Nanobody design against a DUF2218 domain-containing protein

The target was a DUF2218 domain-containing protein from Alphaproteobacteria.

Target sequence: MSTIAAKVATPNGGKYVRQVCKHWSHKFEVEVEGDTGKVHFPSAVTTMAGDEEGIAIEITGEDKATLERLTEVVANHIDRFAFREGSLNYEWSWQ

Starting nanobody binder, numbered sequentially along the chain: QVQLQESGGGLVQPGGSLRLSCAASGTTRPLLRMGWYRQAPGKERELVASITVFGETNYAESVEGRFTISRDNVKNTLYLQMNSLKPEDTAMYYCRDGVYPSWGQGTQVTVSS

Structure prediction before any mutation:
């Protein structure tokens, strides 16, 4: 098991977490509590928490190459909801 | 920036109990994962227990059944109930946020006759 994590600065973190979790609920098992969400991908689980300062993101799974690809998937989906802010800065790091 | 402050350490006899606390500040959102780590003199820092914002726990084999991790998501506070303490549990105990890999000063736990 490996974990890769990021935080992202944005005043709209709660909104984006809710939007991306709702989007993914059509394809995957998703658990939501307030502005915190958990998404079960086939080979990994991602959790996110958002507020007015930003988003914290974790992706956990067994295959590091899969987790690296999922960082791009997660970032790209959040960015689609955040298009008015321009690109968000994702500082991914292995835990 | 998230800041973590540990407390609750002390000197205790073998078989005794302690409860550690860790207060997180500098954010209003719940931390996704929090954990307790420990470092004995001359040894590497090791994970003791972790807990996610959804309450999923993980324990080091050496403490399972004796230690209980818990958290309060409203207060962003992490706890470690340590029962049946042994001399090998003697260490500096650190709280850590899984996203912010900074370390605090820690709280010393000493188990001695």
């Amino acid at each position: 098991m490996s974990t890769i994590a990021a935080k992202v600065a944005t005043p709209n973190g709660g909104k984006y977490v809710r939007q991306v979790c709702k989007h993914w609920s059509h394809k995957f098992e998703v658990e939501v509590e307030g502005d915190t969400g958990k998404v079960h991908f086939p080979s990994a689980v991602t959790t996110m928490a958002g507020d007015e300062e930003g988003i914290a993101i974790e992706i956990t799974g067994e295959d590091k190459a899969t987790l690296e690809r999922l960082t791009e998937v997660v970032a790209n989906h959040i960015d689609r909801f955040a298009f008015r802010e321009g690109s968000l800065n994702y500082e991914w790091s292995w835990q | 920036q998230v800041q973590l402050q540990e407390s609750g350490g002390g000197l205790v006899q073998p078989g005794g109990s302690l409860r550690l606390s860790c207060a997180a500040s500098g954010t209003t959102r719940p931390l996704l994962r929090m954990g307790w780590y420990r470092q004995a003199p001359g040894k590497e820092r090791e994970l003791v227990a972790s807990i996610t914002v959804f309450g999923e726990t993980n324990y080091a084999e050496s403490v399972e059944g004796r230690f209980t991790i818990s958290r309060d998501n409203v207060k962003n506070t992490l706890y470690l109930q340590m029962n049946s303490l042994k001399p090998e549990d003697t260490a500096m105990y650190y709280c850590r946020d899984g996203v912010y890999p900074s370390w605090g000063q820690g709280t010393q736990v000493t188990v001695s006759s």

All structures and outcomes here were computed, and none has been checked by experiment.

The first trial changed binder Pro30 to His in CDR1, and the binder was predicted to bind more readily. Proline had only grazed the target's Thr36 and Ala49. Histidine lay against target Glu33 and Thr36 and hydrogen-bonded to the threonine, so its polar ring probably suited this polar patch better. Binder Arg29 also gained a salt bridge with target Asp51. His30 was kept.

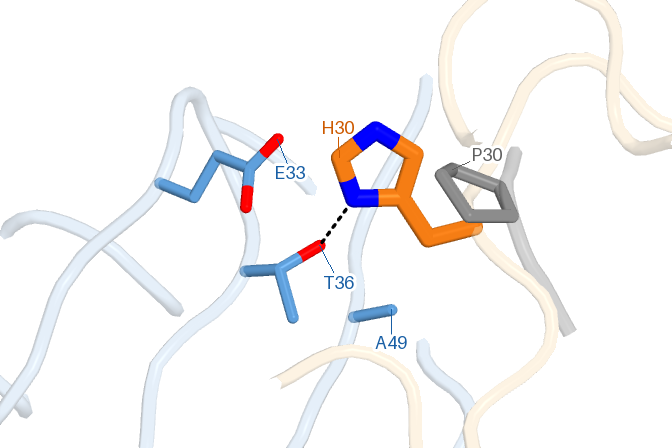
Pro30 to His near target Glu33, Thr36 and Ala49, with the old side chain gray, the new one orange and the target's residues blue. The close-ups each come from a single predicted structure, whose polar contacts are dashed; the text follows the consensus of the predictions, so the two can differ.

For Arg29 to Trp, also in CDR1, the prediction was a large loss of affinity. Arginine had rested against target Ala49, Gly50 and Asp51, holding the aspartate through both a backbone hydrogen bond and a salt bridge. The variant could not be placed reliably on the target. A rigid, uncharged indole was probably a poor substitute for a flexible cation beside an acidic residue, and Arg29 stayed.

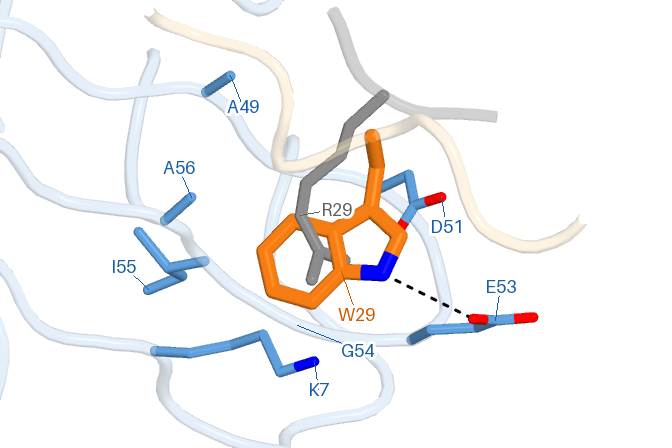
Arg29 to Trp, with target Ala49, Asp51 and Ala56 among the residues drawn.

With Tyr100 to Glu in CDR3, the binder's modelled hold on the target tightened. Tyrosine had leaned on target Lys7. Glutamate preserved that contact and added a salt bridge, the likely source of the gain. Elsewhere, binder Arg29 picked up contact with target Ala56 but lost its salt bridge with Asp51. Glu100 joined His30 in the best design so far.

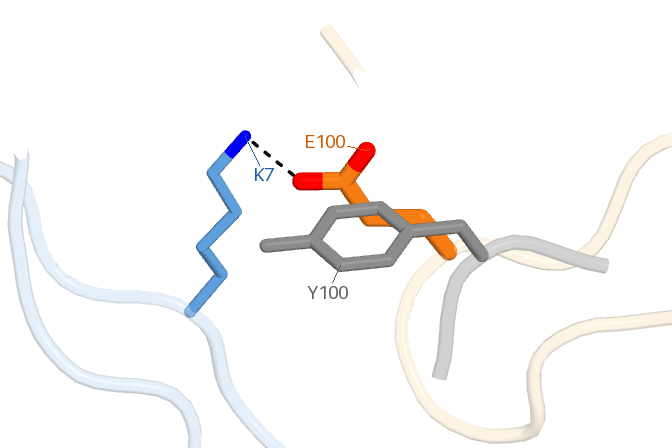
Tyr100 to Glu beside target Lys7.

The model suggested that Leu32 to Ile, Glu56 to Ser and Glu100 to Thr together severely hindered recognition of the target. In CDR1, leucine had covered target Thr47, Met48, Ala49, Ala56, Ile57 and Glu58. Binder Glu56 in CDR2 and Glu100 in CDR3 had formed salt bridges with target Lys38 and Lys7, respectively. No dependable binding arrangement emerged. Removing both negative charges was a plausible cause, but it could not be separated from the altered branching at position 32. All three mutations were dropped.

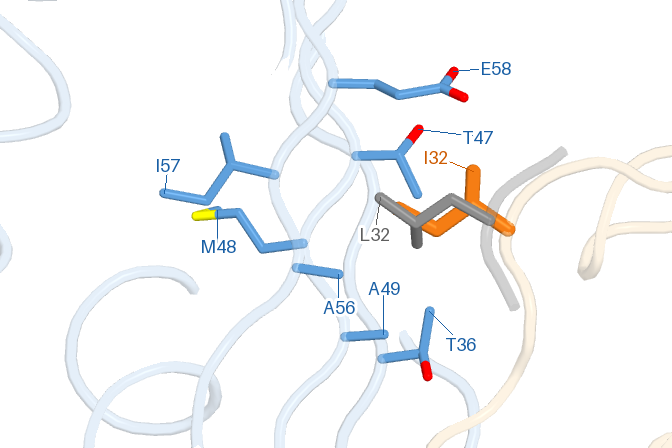
Leu32 to Ile among target residues including Thr47, Ala49, Ala56 and Glu58.

The fifth trial returned His30 to Pro, and the binder was expected to bind far less readily. The hydrogen bond to target Thr36 and the contact with Glu33 gave way to a faint brush with Thr36 and Ala49. Binder Thr28 lost a backbone hydrogen bond to target Asp51, and binder Arg33 and Val99 no longer lay against target Glu58 and Ala56, respectively. Arg29 regained its salt bridge, but that did not compensate. Histidine appeared to help seat the wider interface and was retained.

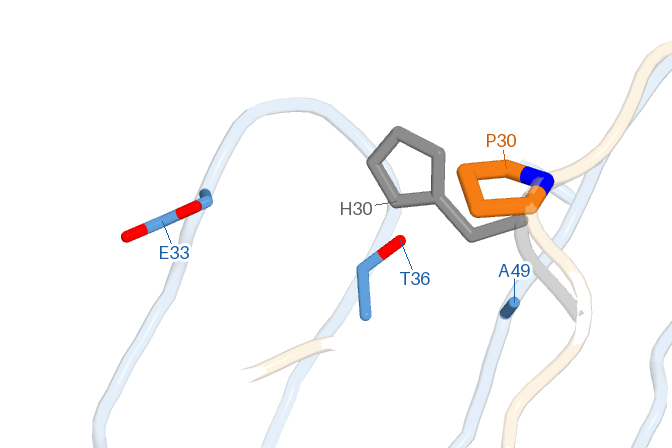
His30 to Pro near target Glu33, Thr36 and Ala49.

For Leu32 to Val and Arg33 to His in CDR1, combined with Pro101 to Ser in CDR3, the computed outcome was a gain of affinity. The smaller valine kept contact with target Thr47, Ala56 and Glu58 while giving up Met48, Ala49 and Ile57. Histidine stayed against target Glu58, with a hydrogen bond in place of arginine's salt bridge. Neither residue at binder position 101 touched the target consistently.

Meanwhile, binder Phe54 extended its contact to target Val32 and Glu33, and Arg29 recovered its salt bridge with Asp51. Shorter CDR1 side chains may have let neighboring residues settle more closely, though no single mutation could be credited. All three were carried forward.

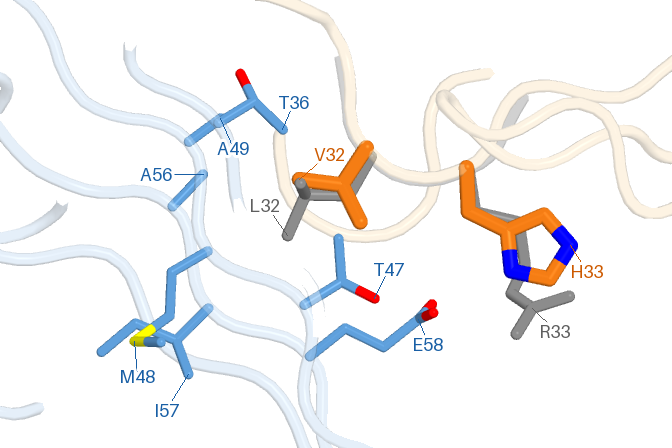
Leu32 to Val and Arg33 to His, with target Thr47, Ala56 and Glu58 among the residues drawn.

With Thr27 to Arg, Thr28 to Ser and His30 to Phe, all in CDR1, the predicted hold on the target loosened greatly. Thr27 had been at the edge of contact with target Asp51, Thr28 had hydrogen-bonded to it, and His30 had hydrogen-bonded to target Thr36. The variant's position on the target was uncertain. Phenylalanine offered a ring without histidine's hydrogen-bonding nitrogens, which may have mattered, but the other mutations could also have disturbed the loop. None was kept.

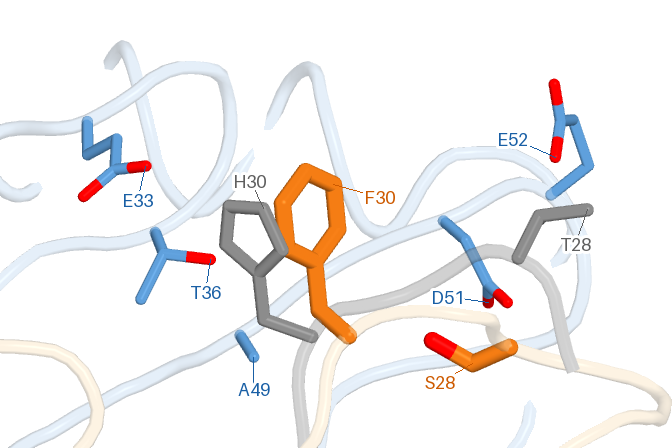
His30 to Phe and Thr28 to Ser, overlaid on the earlier design's pose near target Glu33, Thr36 and Asp51.

Modelling indicated that His30 to Lys, Phe54 to Leu and Val99 to Tyr together strongly impaired recognition. The mutations touched all three loops, replacing the histidine at target Thr36, a CDR2 ring spread over target Glu31 to Glu33, Thr36 to Lys38 and Thr47, and a CDR3 valine against target Ala5 and Ala56. No trustworthy complex resulted. Leucine may have covered too little surface or tyrosine needed too much room, but the trial could not apportion blame. The set was discarded.

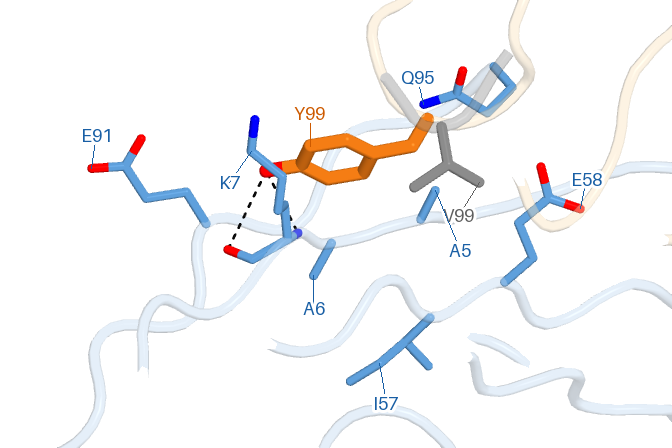
Val99 to Tyr, with target Ala5, Lys7 and Glu58 among the residues drawn.

The ninth trial changed Arg29 to Phe, after which the binder was predicted to bind much less readily. Arginine's contacts along target Ala49 to Asp51 were not replaced by any well-defined interface. Phenylalanine is smaller than tryptophan, so the earlier loss was probably not due to the indole's size alone. Neither ring could pair with the aspartate's charge, and Arg29 remained.

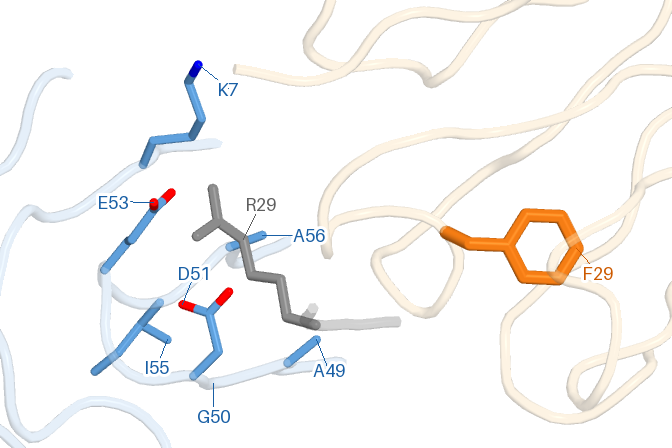
Arg29 to Phe, superimposed on the earlier design's pose near target Ala49, Gly50 and Asp51.

For Val99 to Gly, the calculation gave a steep drop in affinity. Valine had made nonpolar contact with target Ala5 and Ala56, and without it the binder had no convincing placement. Glycine removed the side chain and allowed the backbone more freedom, so either lost packing or a looser CDR3 could have been responsible. Val99 was kept.

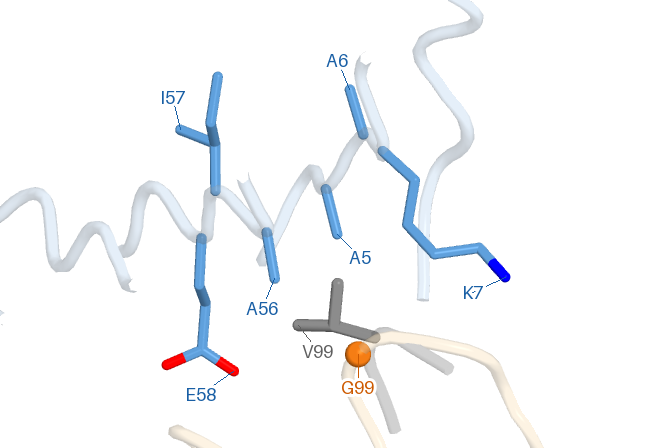
Val99 to Gly, laid onto the earlier design's pose near target Ala5, Lys7 and Ala56.

With Val32 to Leu, Phe54 to Leu and Glu56 to Met, the expected hold on the target became far weaker. Valine had sat against target Thr47, Ala56 and Glu58, phenylalanine had covered the patch around target Gly37, and glutamate had paired with target Lys38. The binding mode was left unresolved. Earlier designs had accommodated Leu32, which cast more suspicion on the loss of the CDR2 ring and charge, although neither was isolated here. The mutations were not adopted.

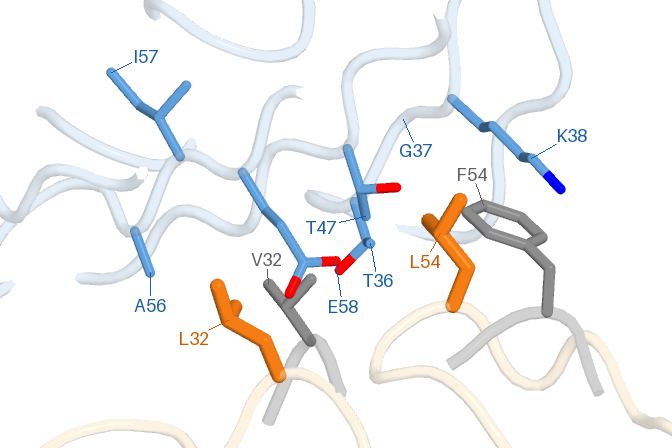
Phe54 to Leu and Val32 to Leu, with target Gly37, Lys38, Thr47 and Ala56 among the residues drawn.

According to the model, Phe54 to Tyr greatly hindered recognition of the target. Phenylalanine had lain across the strands carrying target Glu31 to Glu33 and Thr36 to Lys38, and also touched Thr47. The tyrosine variant could not be positioned with confidence. Since the only addition was a hydroxyl, the site may have lacked room or a hydrogen-bond partner for it. Phe54 stayed.

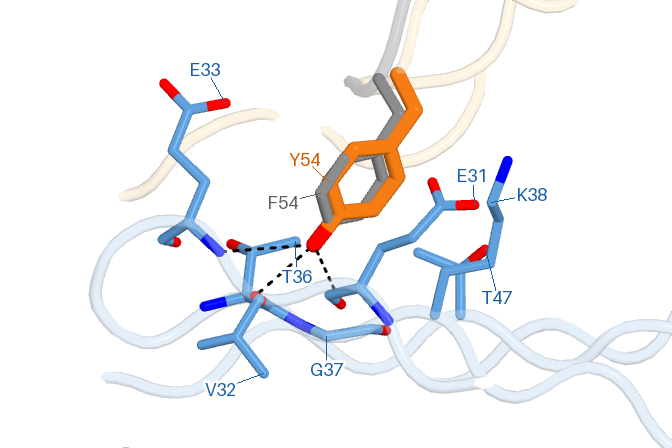
Phe54 to Tyr beside target Glu31 to Glu33, Thr36 to Lys38 and Thr47.

The thirteenth trial combined Val32 to Phe, Phe54 to His and Val99 to Trp, and the binder was computed to bind far less readily. Both valines had touched target Ala56, so large rings in their places may have crowded the same area. Histidine also put a smaller, more polar ring on the patch around target Gly37. With no reliable structure for the complex, these explanations could not be told apart, and the best design so far was unchanged.

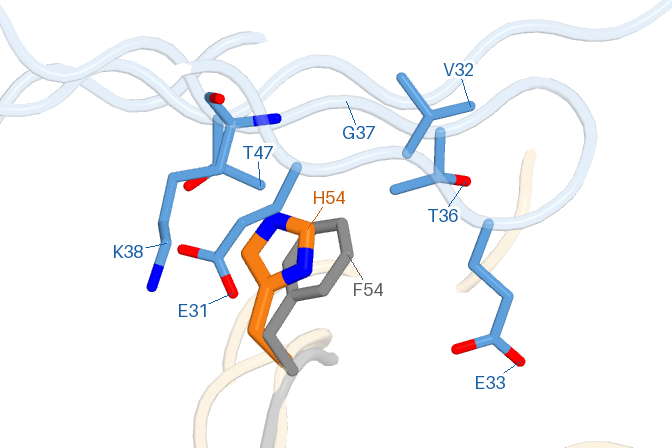
Phe54 to His, overlaid on the earlier design's pose near target Val32, Thr36, Gly37 and Lys38.

For Arg29 to Tyr, the predicted result was a major loss of affinity. Tyrosine could in principle donate a hydrogen bond to target Asp51, but no credible arrangement replaced arginine's salt bridge and contacts with target Ala49 and Gly50. A hydroxyl apparently did not make an aromatic ring acceptable here, and the mutation was set aside.

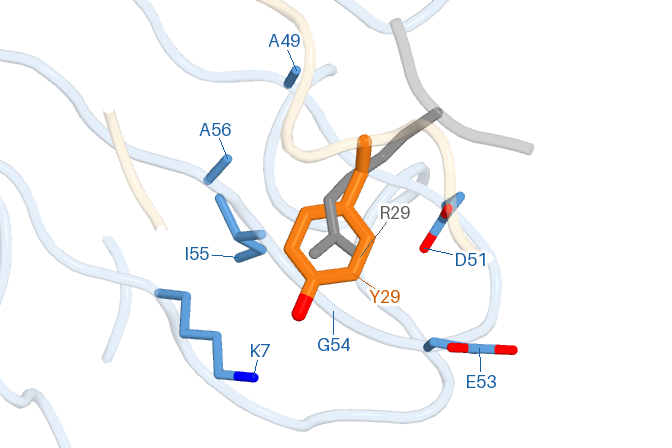
Arg29 to Tyr, with target Ala49, Asp51 and Glu53 among the residues drawn.

With Arg29 to Trp, Val32 to Lys and Glu100 to Tyr, the modelled hold on the target slackened sharply. The mutations removed the partners in the salt bridges to target Asp51 and Lys7, and put a charge where valine had met target Thr47, Ala56 and Glu58. The variant had no clear placement. Trp29 alone had caused a large predicted loss in an earlier design, so this trial said little about the other two mutations. None was retained.

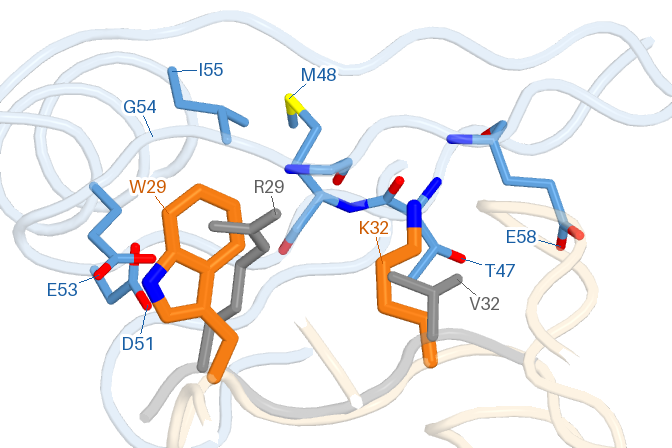
Arg29 to Trp and Val32 to Lys, laid onto the earlier design's pose near target Thr47, Asp51, Ala56 and Glu58.

The model suggested that Arg29 to Lys badly impaired recognition. Lysine preserved the positive charge next to target Asp51, yet the complex could no longer be modelled with confidence. Charge alone therefore seemed insufficient. Arginine's reach and flat guanidinium group, which lysine and the aromatic residues all lacked, probably suited the surface along target Ala49 to Asp51. Arg29 was kept.

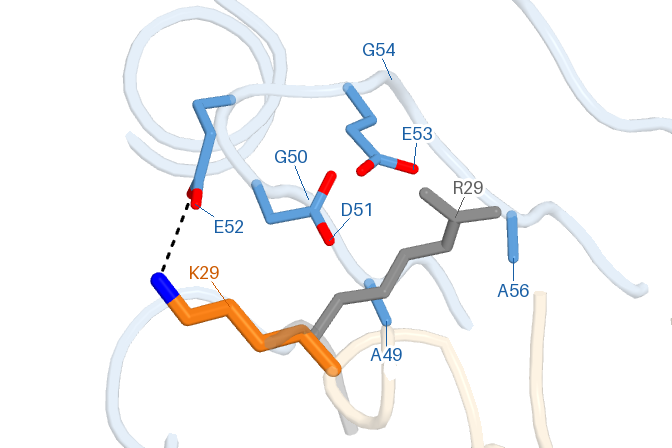
Arg29 to Lys near target Ala49, Gly50, Asp51 and Glu53.

The seventeenth trial tested His30 to Pro again, now alongside Val32, His33 and Ser101, and the binder was predicted to bind less readily. Proline rested on target Thr36 but lost the hydrogen bond and the contact with Glu33. Binder Val53 left target Thr36, and Phe54 withdrew from target Val32 and Glu33. New contacts from binder Val32 to target Ala49 and binder Glu56 to target Lys38, plus a hydrogen bond from binder Arg96 to target Gln95, did not make up the difference. The penalty was milder than in the fifth trial, but His30 stayed.

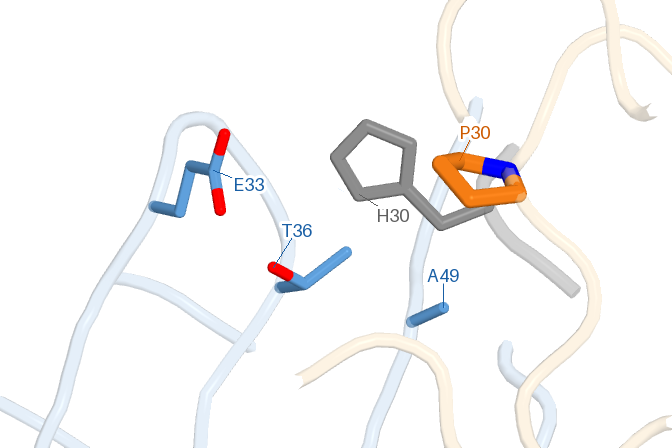
His30 to Pro beside target Glu33, Thr36 and Ala49.

The best design overall came from the sixth trial and carried Pro30 to His, Leu32 to Val, Arg33 to His, Tyr100 to Glu and Pro101 to Ser. It was predicted to bind far better than the starting design, with a confidently modelled interface.

Final sequence: QVQLQESGGGLVQPGGSLRLSCAASGTTRHLVHMGWYRQAPGKERELVASITVFGETNYAESVEGRFTISRDNVKNTLYLQMNSLKPEDTAMYYCRDGVESSWGQGTQVTVSS

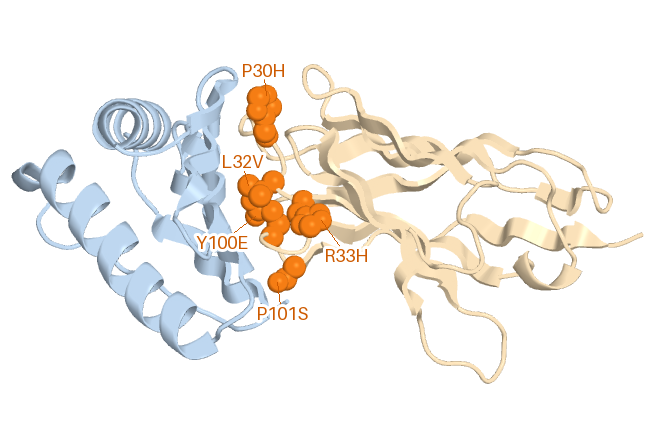
The whole final complex, with the target pale blue, the binder pale orange and the side chains that differ from the start as orange spheres.

On this site, made up mostly of the target's strands, the predictions favored specific polar partners combined with close nonpolar packing. The clearest preferences were for binder Arg29 at target Asp51, His30 at target Glu33 and Thr36, Phe54 across the patch around target Gly37, Val99 against target Ala5 and Ala56, and Glu100 opposite target Lys7. Binder Val32 and His33, both near target Glu58, were favored only as part of a group with Ser101. Binder Thr28 at target Asp51, Val53 at Thr36, Glu56 at Lys38 and the framework's Asn73 at Glu33 completed the interface, though none was tested alone.

The predictions argued against aromatic residues or lysine at binder position 29, proline at 30, tyrosine at 54 and glycine at 99. Combinations that put bulky rings in place of Val32 or Val99, or removed the glutamates facing the target's lysines, also fared poorly, with less certainty about which mutation was responsible.